User: The site on this target, a stress-induced morphogen from Pseudomonadota, mixes positively charged side chains with aliphatic and aromatic ones. How does an antibody Fv cover the greasy parts while accommodating the charges?

Target: MNINQARITRFESDLRSAFQVGHLHIEDESHLHAGHAGAASGGGHFKLTIVAPEFEGMTKVARHRAIYAALNSHFPDAIHALTILAYTPSESTH

Starting Fv: VH: QVQLVQSGAEVKKPGASVKVSCKASGYTFTTFEINWVRQATGQGLEWMGWIDARNGNTGYAQKFQGRVTMTRNTSISTAYMELSSLRSEDTAVYYCARLRSVDSYQGFGYWGQGTTVTVSS VL: QSVLTQPPSVSAAPGQKVTISCSGSSSNIGAFFVSWYQQLPGTAPKLLIYDNSERASGIPDRFSGSKSGTSATLGITGLQTGDEADYYCGTLEQGSSLDNVFGGGTKLTVL

Computed backbone of the complex, before any changes:
């Protein structure tokens, strides 16, 4: 199991503790940024897609802040970059 | 009409604290965070932190962690920024600001008029 | 110690064009939309451009913005003496707190 797969398992656990997740997918995108010798022990690049009712009534930046708060202990060592797609259940029905 | 109206100028001695208010009108106060930005004379803009008006959660720039406290009172649609242990380097104009829209990640479309804080002995 | 780098000053004559650059990194300009602000002397900043290239309400079309990679550019054509101001770029920085970050500012002089 590579280090980023172990990290994703931990991220998923923390996100499910913080939100009533309807959908959650975390993709390791570190290979898309590896052109400059992505340091083997450095933080990863991840893309997060999450659907949760807690995002109802939140601005886009507020959703990002809530997610970053849930993952706070993983910055900066495990997460170097995080792309977030955060939806309410009604928004995810497209 | 969205407006952010700030409290008046303050003169403080080193070691004191200052609390600046920012009263919002023209929108639902709890929908948006309030950001605080300061500017020393002849210097650039320096972001200090944000407060979520709905739940009171905050995030502070590392430089101010431990000296700044941001609060709000939702019943009067007012945000506050308090800076403690003041030094002469804290002499600046302090602004509150709000994002342009609910779809923005950044882009402060609305600014208060600024509050001058002078720290001198 | 600005996260985003802008030239400290630019100048041009009335009627001319000027551009103001803003250089960042993949963790800020590369990841998030860029905004631009005008600050006239003695006033609060005013939003000119949001979402890289969109003009804020009431901003004339001689102001324009663009982003490429980790850099952003503000363009001003038909310079007027009233355009003399400080100009700032702004965006977010990736990290647990999602800081707002500004460029150091560019003083535009209209000669």
């Amino acid at each position: 199991m590579n280090i980023n797969q172990a990290r994703i398992t931990r991220f998923e656990s923390d996100l499910r503790s913080a939100f009533q997740v309807g959908h959650l997918h975390i993709e390791d995108e570190s290979h898309l940024h590896a052109g400059h010798a992505g340091a083997a022990s450095g933080g990863g690049h991840f893309k997060l897609t999450i659907v949760a009712p807690e995002f109802e009534g939140m601005t886009k930046v507020a959703r990002h802040r809530a997610i970053y708060a849930a993952l706070n202990s993983h910055f900066p060592d495990a997460i170097h970059a995080l792309t977030i797609l955060a939806y309410t259940p009604s928004e995810s029905t497209h | 009409q969205v407006q952010l109206v700030q409290s008046g100028a303050e003169v403080k001695k080193p070691g004191a604290s200052v609390k600046v208010s920012c009263k919002a009108s023209g929108y639902t106060f709890t929908t948006f965070e309030i950001n605080w930005v300061r500017q020393a004379t002849g210097q650039g803009l320096e972001w200090m932190g944000w407060i979520d008006a709905r739940n009171g959660n905050t995030g502070y720039a590392q430089k101010f962690q431990g000296r700044v406290t941001m609060t709000r009172n939702t019943s009067i649609s007012t945000a506050y920024m308090e800076l403690s242990s003041l030094r002469s380097e804290d002499t600046a104009v302090y602004y509150c600001a709000r994002l342009r829209s609910v779809d923005s990640y950044q882009g402060f479309g609305y600014w208060g008029q600024g509050t001058t804080v002078t720290v001198s002995s | 110690q600005s996260v985003l780098t802008q030239p400290p000053s630019v100048s041009a004559a009335p009627g001319q064009k000027v551009t103001i650059s803003c250089s960042g990194s993949s963790s800020n300009i590369g990841a998030f939309f860029v905004s631009w602000y005008q600050q006239l002397p003695g006033t609060a900043p005013k939003l000119l451009i949001y979402d890289n290239s969109e003009r804020a309400s009431g901003i004339p079309d001689r102001f324009s913005g663009s982003k490429s990679g980790t850099s952003a550019t503000l363009g001003i054509t038909g310079l007027q003496t009233g355009d003399e101001a400080d100009y700032y770029c702004g965006t977010l920085e990736q990290g647990s707190s999602l800081d707002n970050v500004f460029g150091g500012g560019t003083k535009l002089t209209v000669l």

Model: Burying nonpolar surface generally helps, while stripping water from a charge is costly unless a partner compensates. All structures and binding effects here are computed, not measured. Numbering is sequential along each chain; binder residues carry VH or VL, and unprefixed residues are the target's.

User: Say we put VH S104Y into the binder. Gain, loss, or no real change?

Model: A large predicted loss. The serine in CDR-H3 only grazes V61. Tyrosine may be too bulky there, but the variant cannot be placed reliably on the target, so that remains a guess.

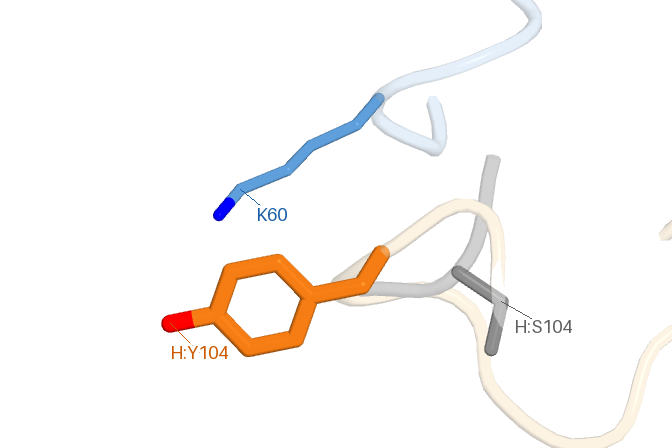
VH S104Y laid onto the starting pose near K60, with the old side chain gray, the new one orange and the target blue. Here and below, any dashes link polar atoms that lie close in one sampled model; the description keeps to bonds found in a majority of the models.

User: Are VH V102P and VL S96R likely to hurt the interaction?

Model: No, predicted binding stays about the same. Proline loses the valine's packing against T59 but keeps the backbone hydrogen bond to K60. In CDR-L3, arginine gives up the serine's hydrogen bond to N72. VH E33 trades its R65 salt bridge for contacts with T59, which may offset the losses.

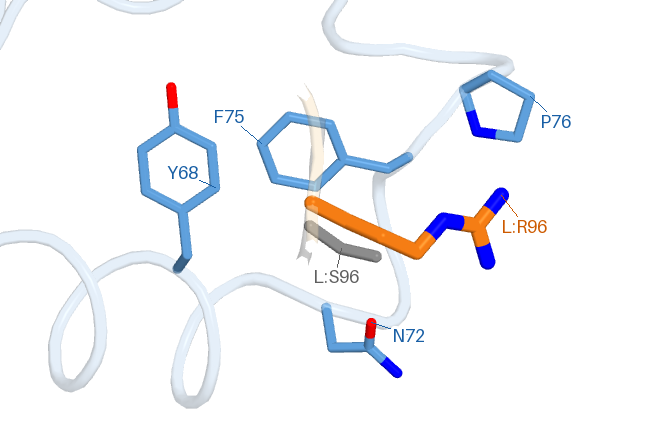
VL S96R beside Y68, N72, F75 and P76.

User: How does VH W50Q look for binding?

Model: Poor; modelled binding deteriorates. Both side chains lie against R65 from CDR-H2, but an indole probably suits arginine better, offering a broad face for cation–π attraction.

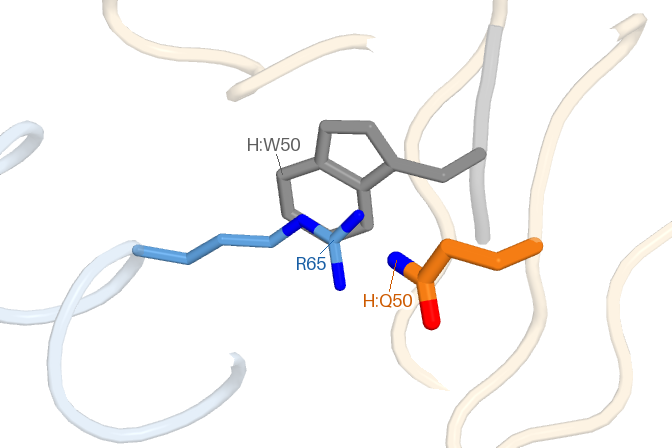
VH W50Q beside R65.

User: Assess whether VH Y105F with VH Q106N damages binding.

Model: It doesn't; predicted binding improves greatly, and this variant becomes the baseline. Phenylalanine keeps the tyrosine's contacts with K60 and H64 and adds V61, plausibly a better nonpolar fit. Neither residue at VH 106 holds a lasting contact. VH D103 gains a salt bridge to K60, while VL S96 and VL S97 lose hydrogen bonds. Neither substitution can be credited alone.

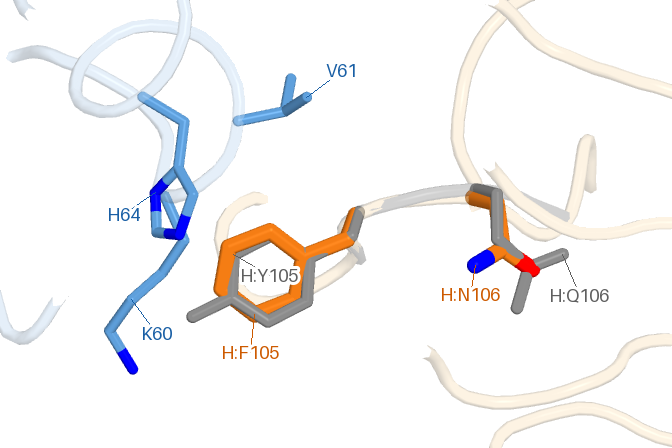
VH Y105F and VH Q106N with K60, V61 and H64.

User: Does VH F105L reduce affinity?

Model: No, computed affinity increases, and leucine joins the baseline. It meets the same K60, V61 and H64, while VH E33 now reaches V61 and the VH D103 salt bridge disappears. A smaller, branched side chain may fit this patch more snugly than a ring.

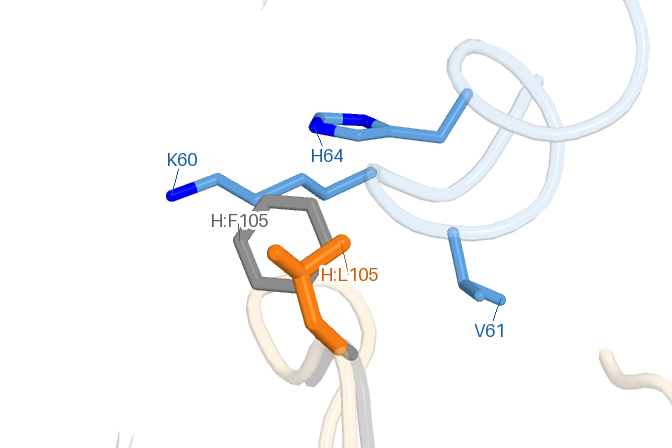
VH F105L with K60, V61 and H64.

User: Suppose we add VL Q94R and VL S97D. Gain, loss, or neither?

Model: A predicted loss. VL Q94 hydrogen-bonds to Y68 and rests against A81; arginine instead reaches F75 and the H80 backbone. The aspartate gains a backbone hydrogen bond to R65, but VH E33 loses V61 and its salt bridge, and VH F32 leaves T59. The new contacts apparently fail to repay the old.

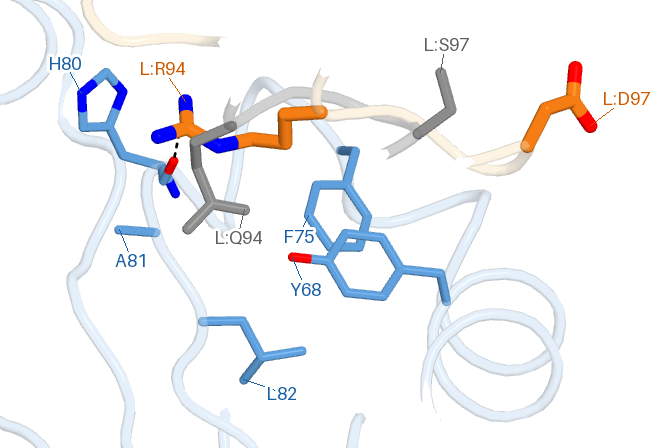
VL Q94R and VL S97D with Y68, F75, H80 and A81.

User: Is VH R54N likely to hurt the interaction?

Model: Yes, it is expected to. This CDR-H2 arginine hydrogen-bonds to the backbone of G57 in a target loop. Asparagine makes no stable contact, probably because it is too short.

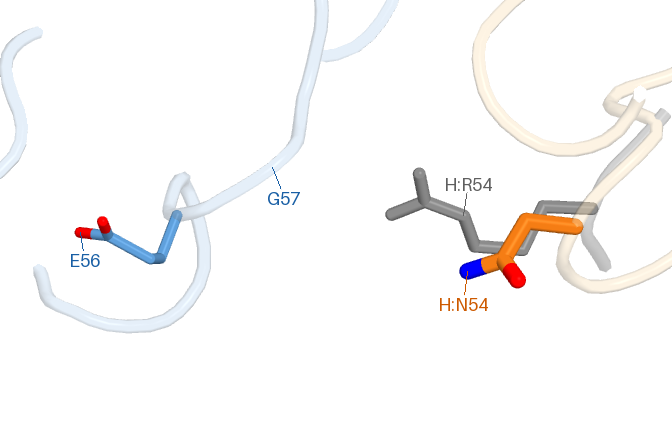
VH R54N near E56 and G57.

User: How do VL Q94P and VL S96I look?

Model: Unfavorable; predicted binding weakens. Proline still lies against A81 but cannot make the glutamine's hydrogen bond to Y68. Isoleucine meets F75 as serine did, and VH F32 loses T59. The missing hydrogen bond is a plausible cause, though the pairing leaves that open.

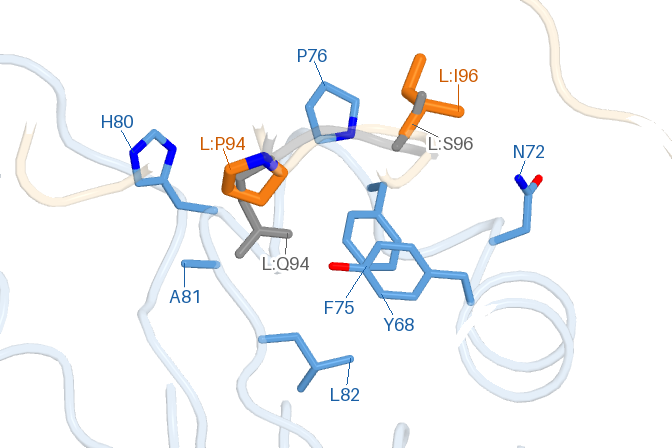
VL Q94P and VL S96I with Y68, N72, F75 and A81.

User: Assess whether VH S104M with VL L98W damages binding.

Model: It does; modelled binding suffers badly. Methionine, like serine, only brushes K60 and V61. Tryptophan keeps the leucine's contacts and adds packing against V61 and R65, but VH E33 and VH L99 both lose V61, and the R65 salt bridge breaks. The large ring may crowd VH away from the target helix, although methionine could contribute.

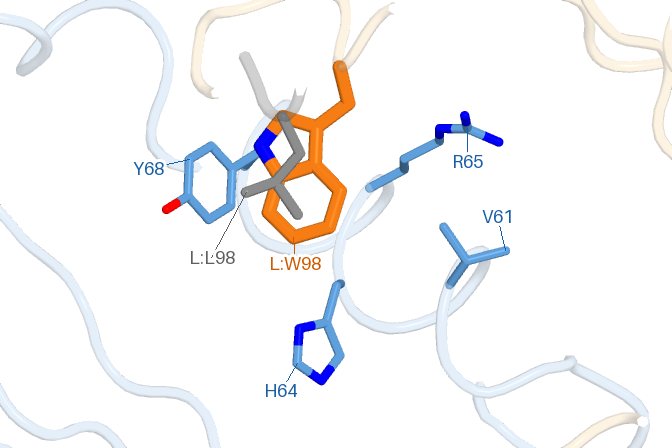
VL L98W with V61, H64, R65 and Y68.

User: Does VH D52K reduce affinity?

Model: Yes, predicted affinity falls sharply. The CDR-H2 aspartate hardly contacts A62, and lysine merely skims M58 and A62, yet VH E33 loses V61 and its R65 salt bridge. Reversing a charge near a basic surface could be costly even without close contact.

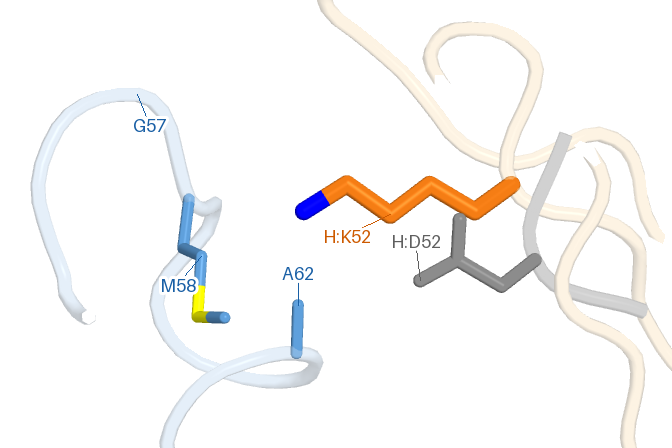
VH D52K near G57, M58 and A62.

User: Say we introduce VL G95N and VL S97K. Gain, loss, or no real change?

Model: No real change is predicted. Asparagine grazes Y68 and F75 as glycine did, and lysine swaps a faint contact with Y68 for one with R65. VL L98 loses its backbone hydrogen bond to R65 at no evident cost. Both substituted positions seem peripheral.

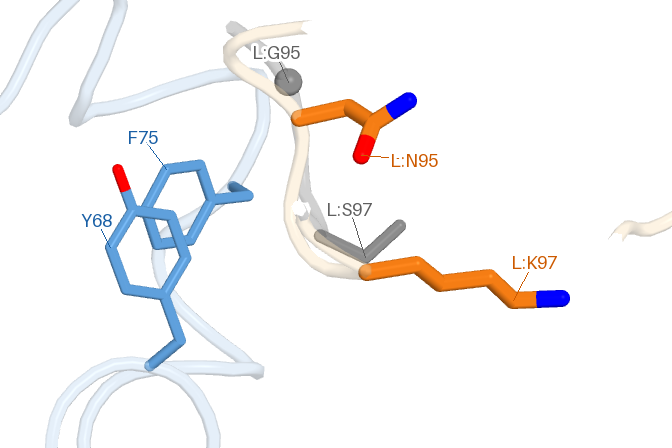
VL G95N and VL S97K near Y68 and F75.

User: Would VL G95K with VL S96E hurt the interaction?

Model: No, the modelled interaction holds about steady. Lysine remains at the fringe of Y68 and F75, and glutamate lies against F75 as serine did. Both charges can probably stay hydrated.

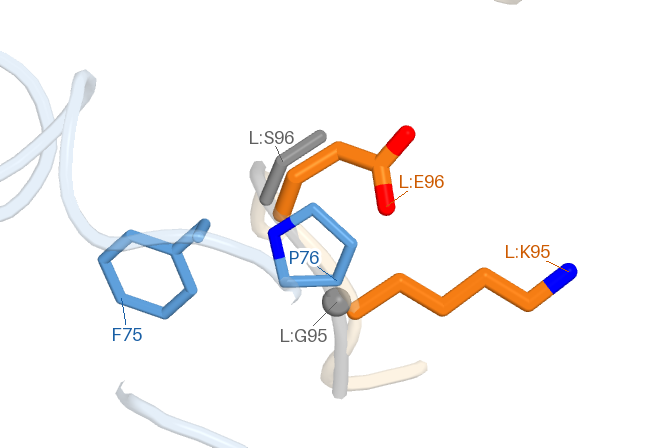
VL G95K and VL S96E near F75 and P76.

User: How do VH T31N and VL L98V look for binding?

Model: Very poor; computed binding drops steeply. In CDR-H1, asparagine brushes T59 much as threonine did, and also G57. Valine keeps Y68 and the backbone hydrogen bond to R65 but loses the leucine's contact with H64, while VH E33 loses V61. Valine's shorter reach is a likely explanation, though its effect is not isolated.

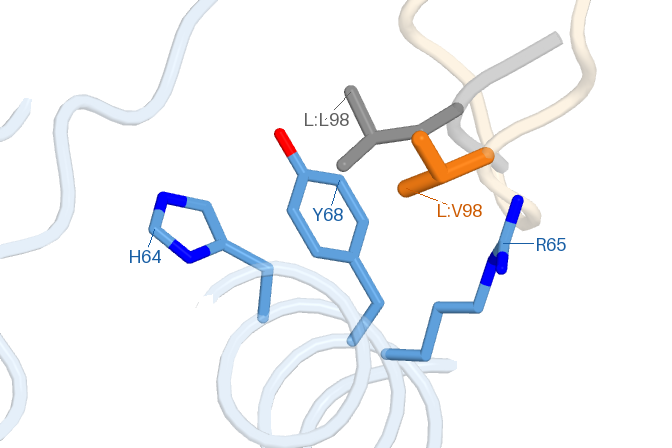
VL L98V with H64, R65 and Y68.

User: Assess whether VH D52N with VH L105F damages binding.

Model: It does, severely, in the prediction. Asparagine grazes A62 as aspartate did, and phenylalanine meets the leucine's partners, but VH E33 and VH L99 lose V61 and the R65 salt bridge goes. Phenylalanine already ranks below leucine on its own; the larger drop here suggests that removing the negative charge also costs something.

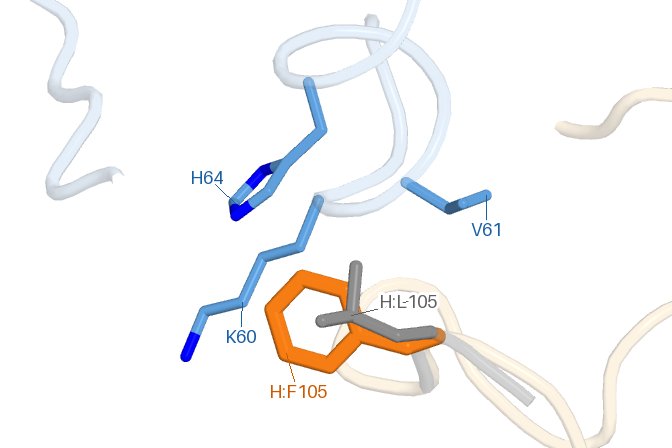
VH L105F with K60, V61 and H64.

User: Do VH W50R and VH V102T reduce affinity?

Model: Yes, expected affinity decreases greatly. Threonine preserves the valine's T59 packing and K60 backbone hydrogen bond. Arginine still lies against R65, but now two positive charges sit together, so repulsion is the likelier cause. VH F32 also loses T59, and VH E33 loses V61.

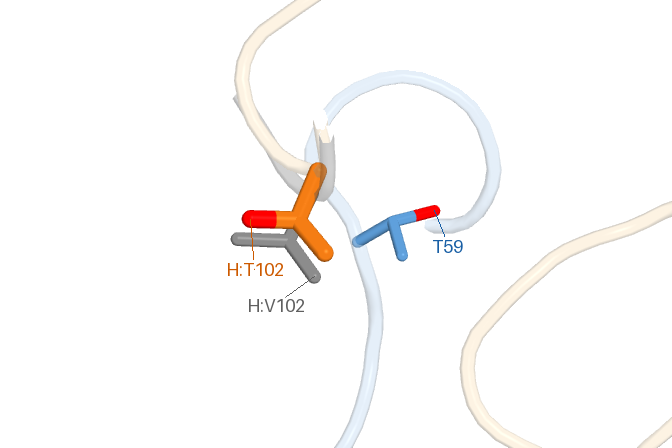
VH V102T beside T59.

User: Say we put VH W50Q into the current baseline. Gain, loss, or neither?

Model: A predicted loss, as in the starting design. Glutamine still touches R65, but VH E33 shifts from V61 and R65 to T59, which VH F32 leaves. This again suggests that R65 prefers an aromatic face.

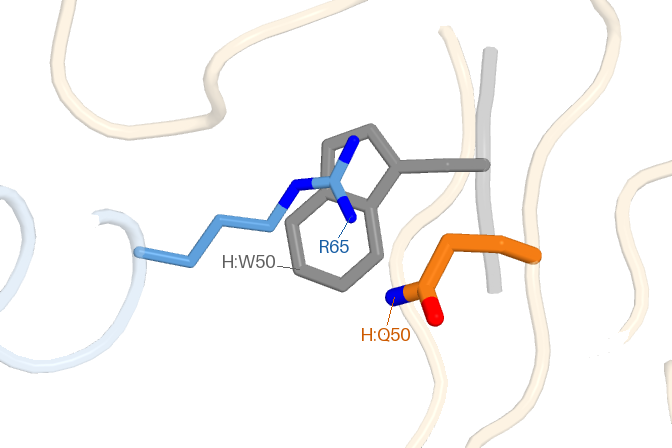
VH W50Q beside R65.

User: Which design ranks best overall, and what does this target want from a binder?

Model: The best carries VH Y105L and VH Q106N and is predicted to bind far better than the start.

Final Fv: VH: QVQLVQSGAEVKKPGASVKVSCKASGYTFTTFEINWVRQATGQGLEWMGWIDARNGNTGYAQKFQGRVTMTRNTSISTAYMELSSLRSEDTAVYYCARLRSVDSLNGFGYWGQGTTVTVSS VL: QSVLTQPPSVSAAPGQKVTISCSGSSSNIGAFFVSWYQQLPGTAPKLLIYDNSERASGIPDRFSGSKSGTSATLGITGLQTGDEADYYCGTLEQGSSLDNVFGGGTKLTVL

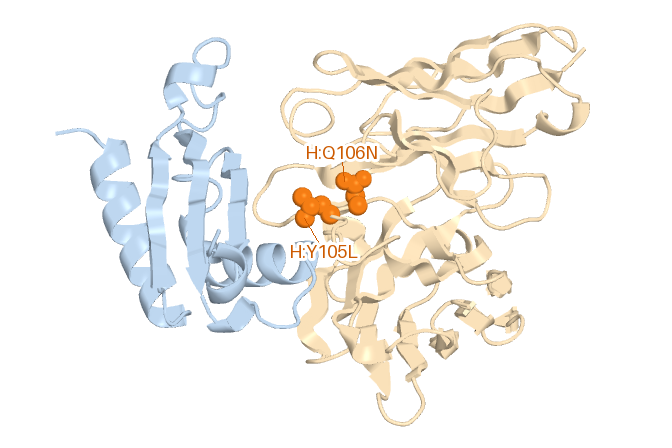
The final complex, with the target pale blue, the binder pale orange and the side chains changed by VH Y105L and VH Q106N as orange spheres.

The predictions favor moderately sized nonpolar side chains against the target helix. Leucine suits VH 105, over K60, V61 and H64, and VL 98, over H64 and Y68, with VH L99 also covering V61. Around R65 they favor aromatic VH W50 and an acidic VH D52. VH E33 supplies the salt bridge, although one variant loses it without a net penalty.

Toward the edges, they favor long polar side chains: VH R54 reaching the G57 backbone and, less certainly, VL Q94 reaching Y68. VH 102 holds K60 through its backbone, and VL 95 to 97 accept several polar or charged replacements.

They disfavor positive charge at VH 52 and tyrosine at VH 104. Paired substitutions also argue against arginine at VH 50 and either tryptophan or valine at VL 98, since a side chain here seems to need enough reach to meet the helix without displacing its neighbors.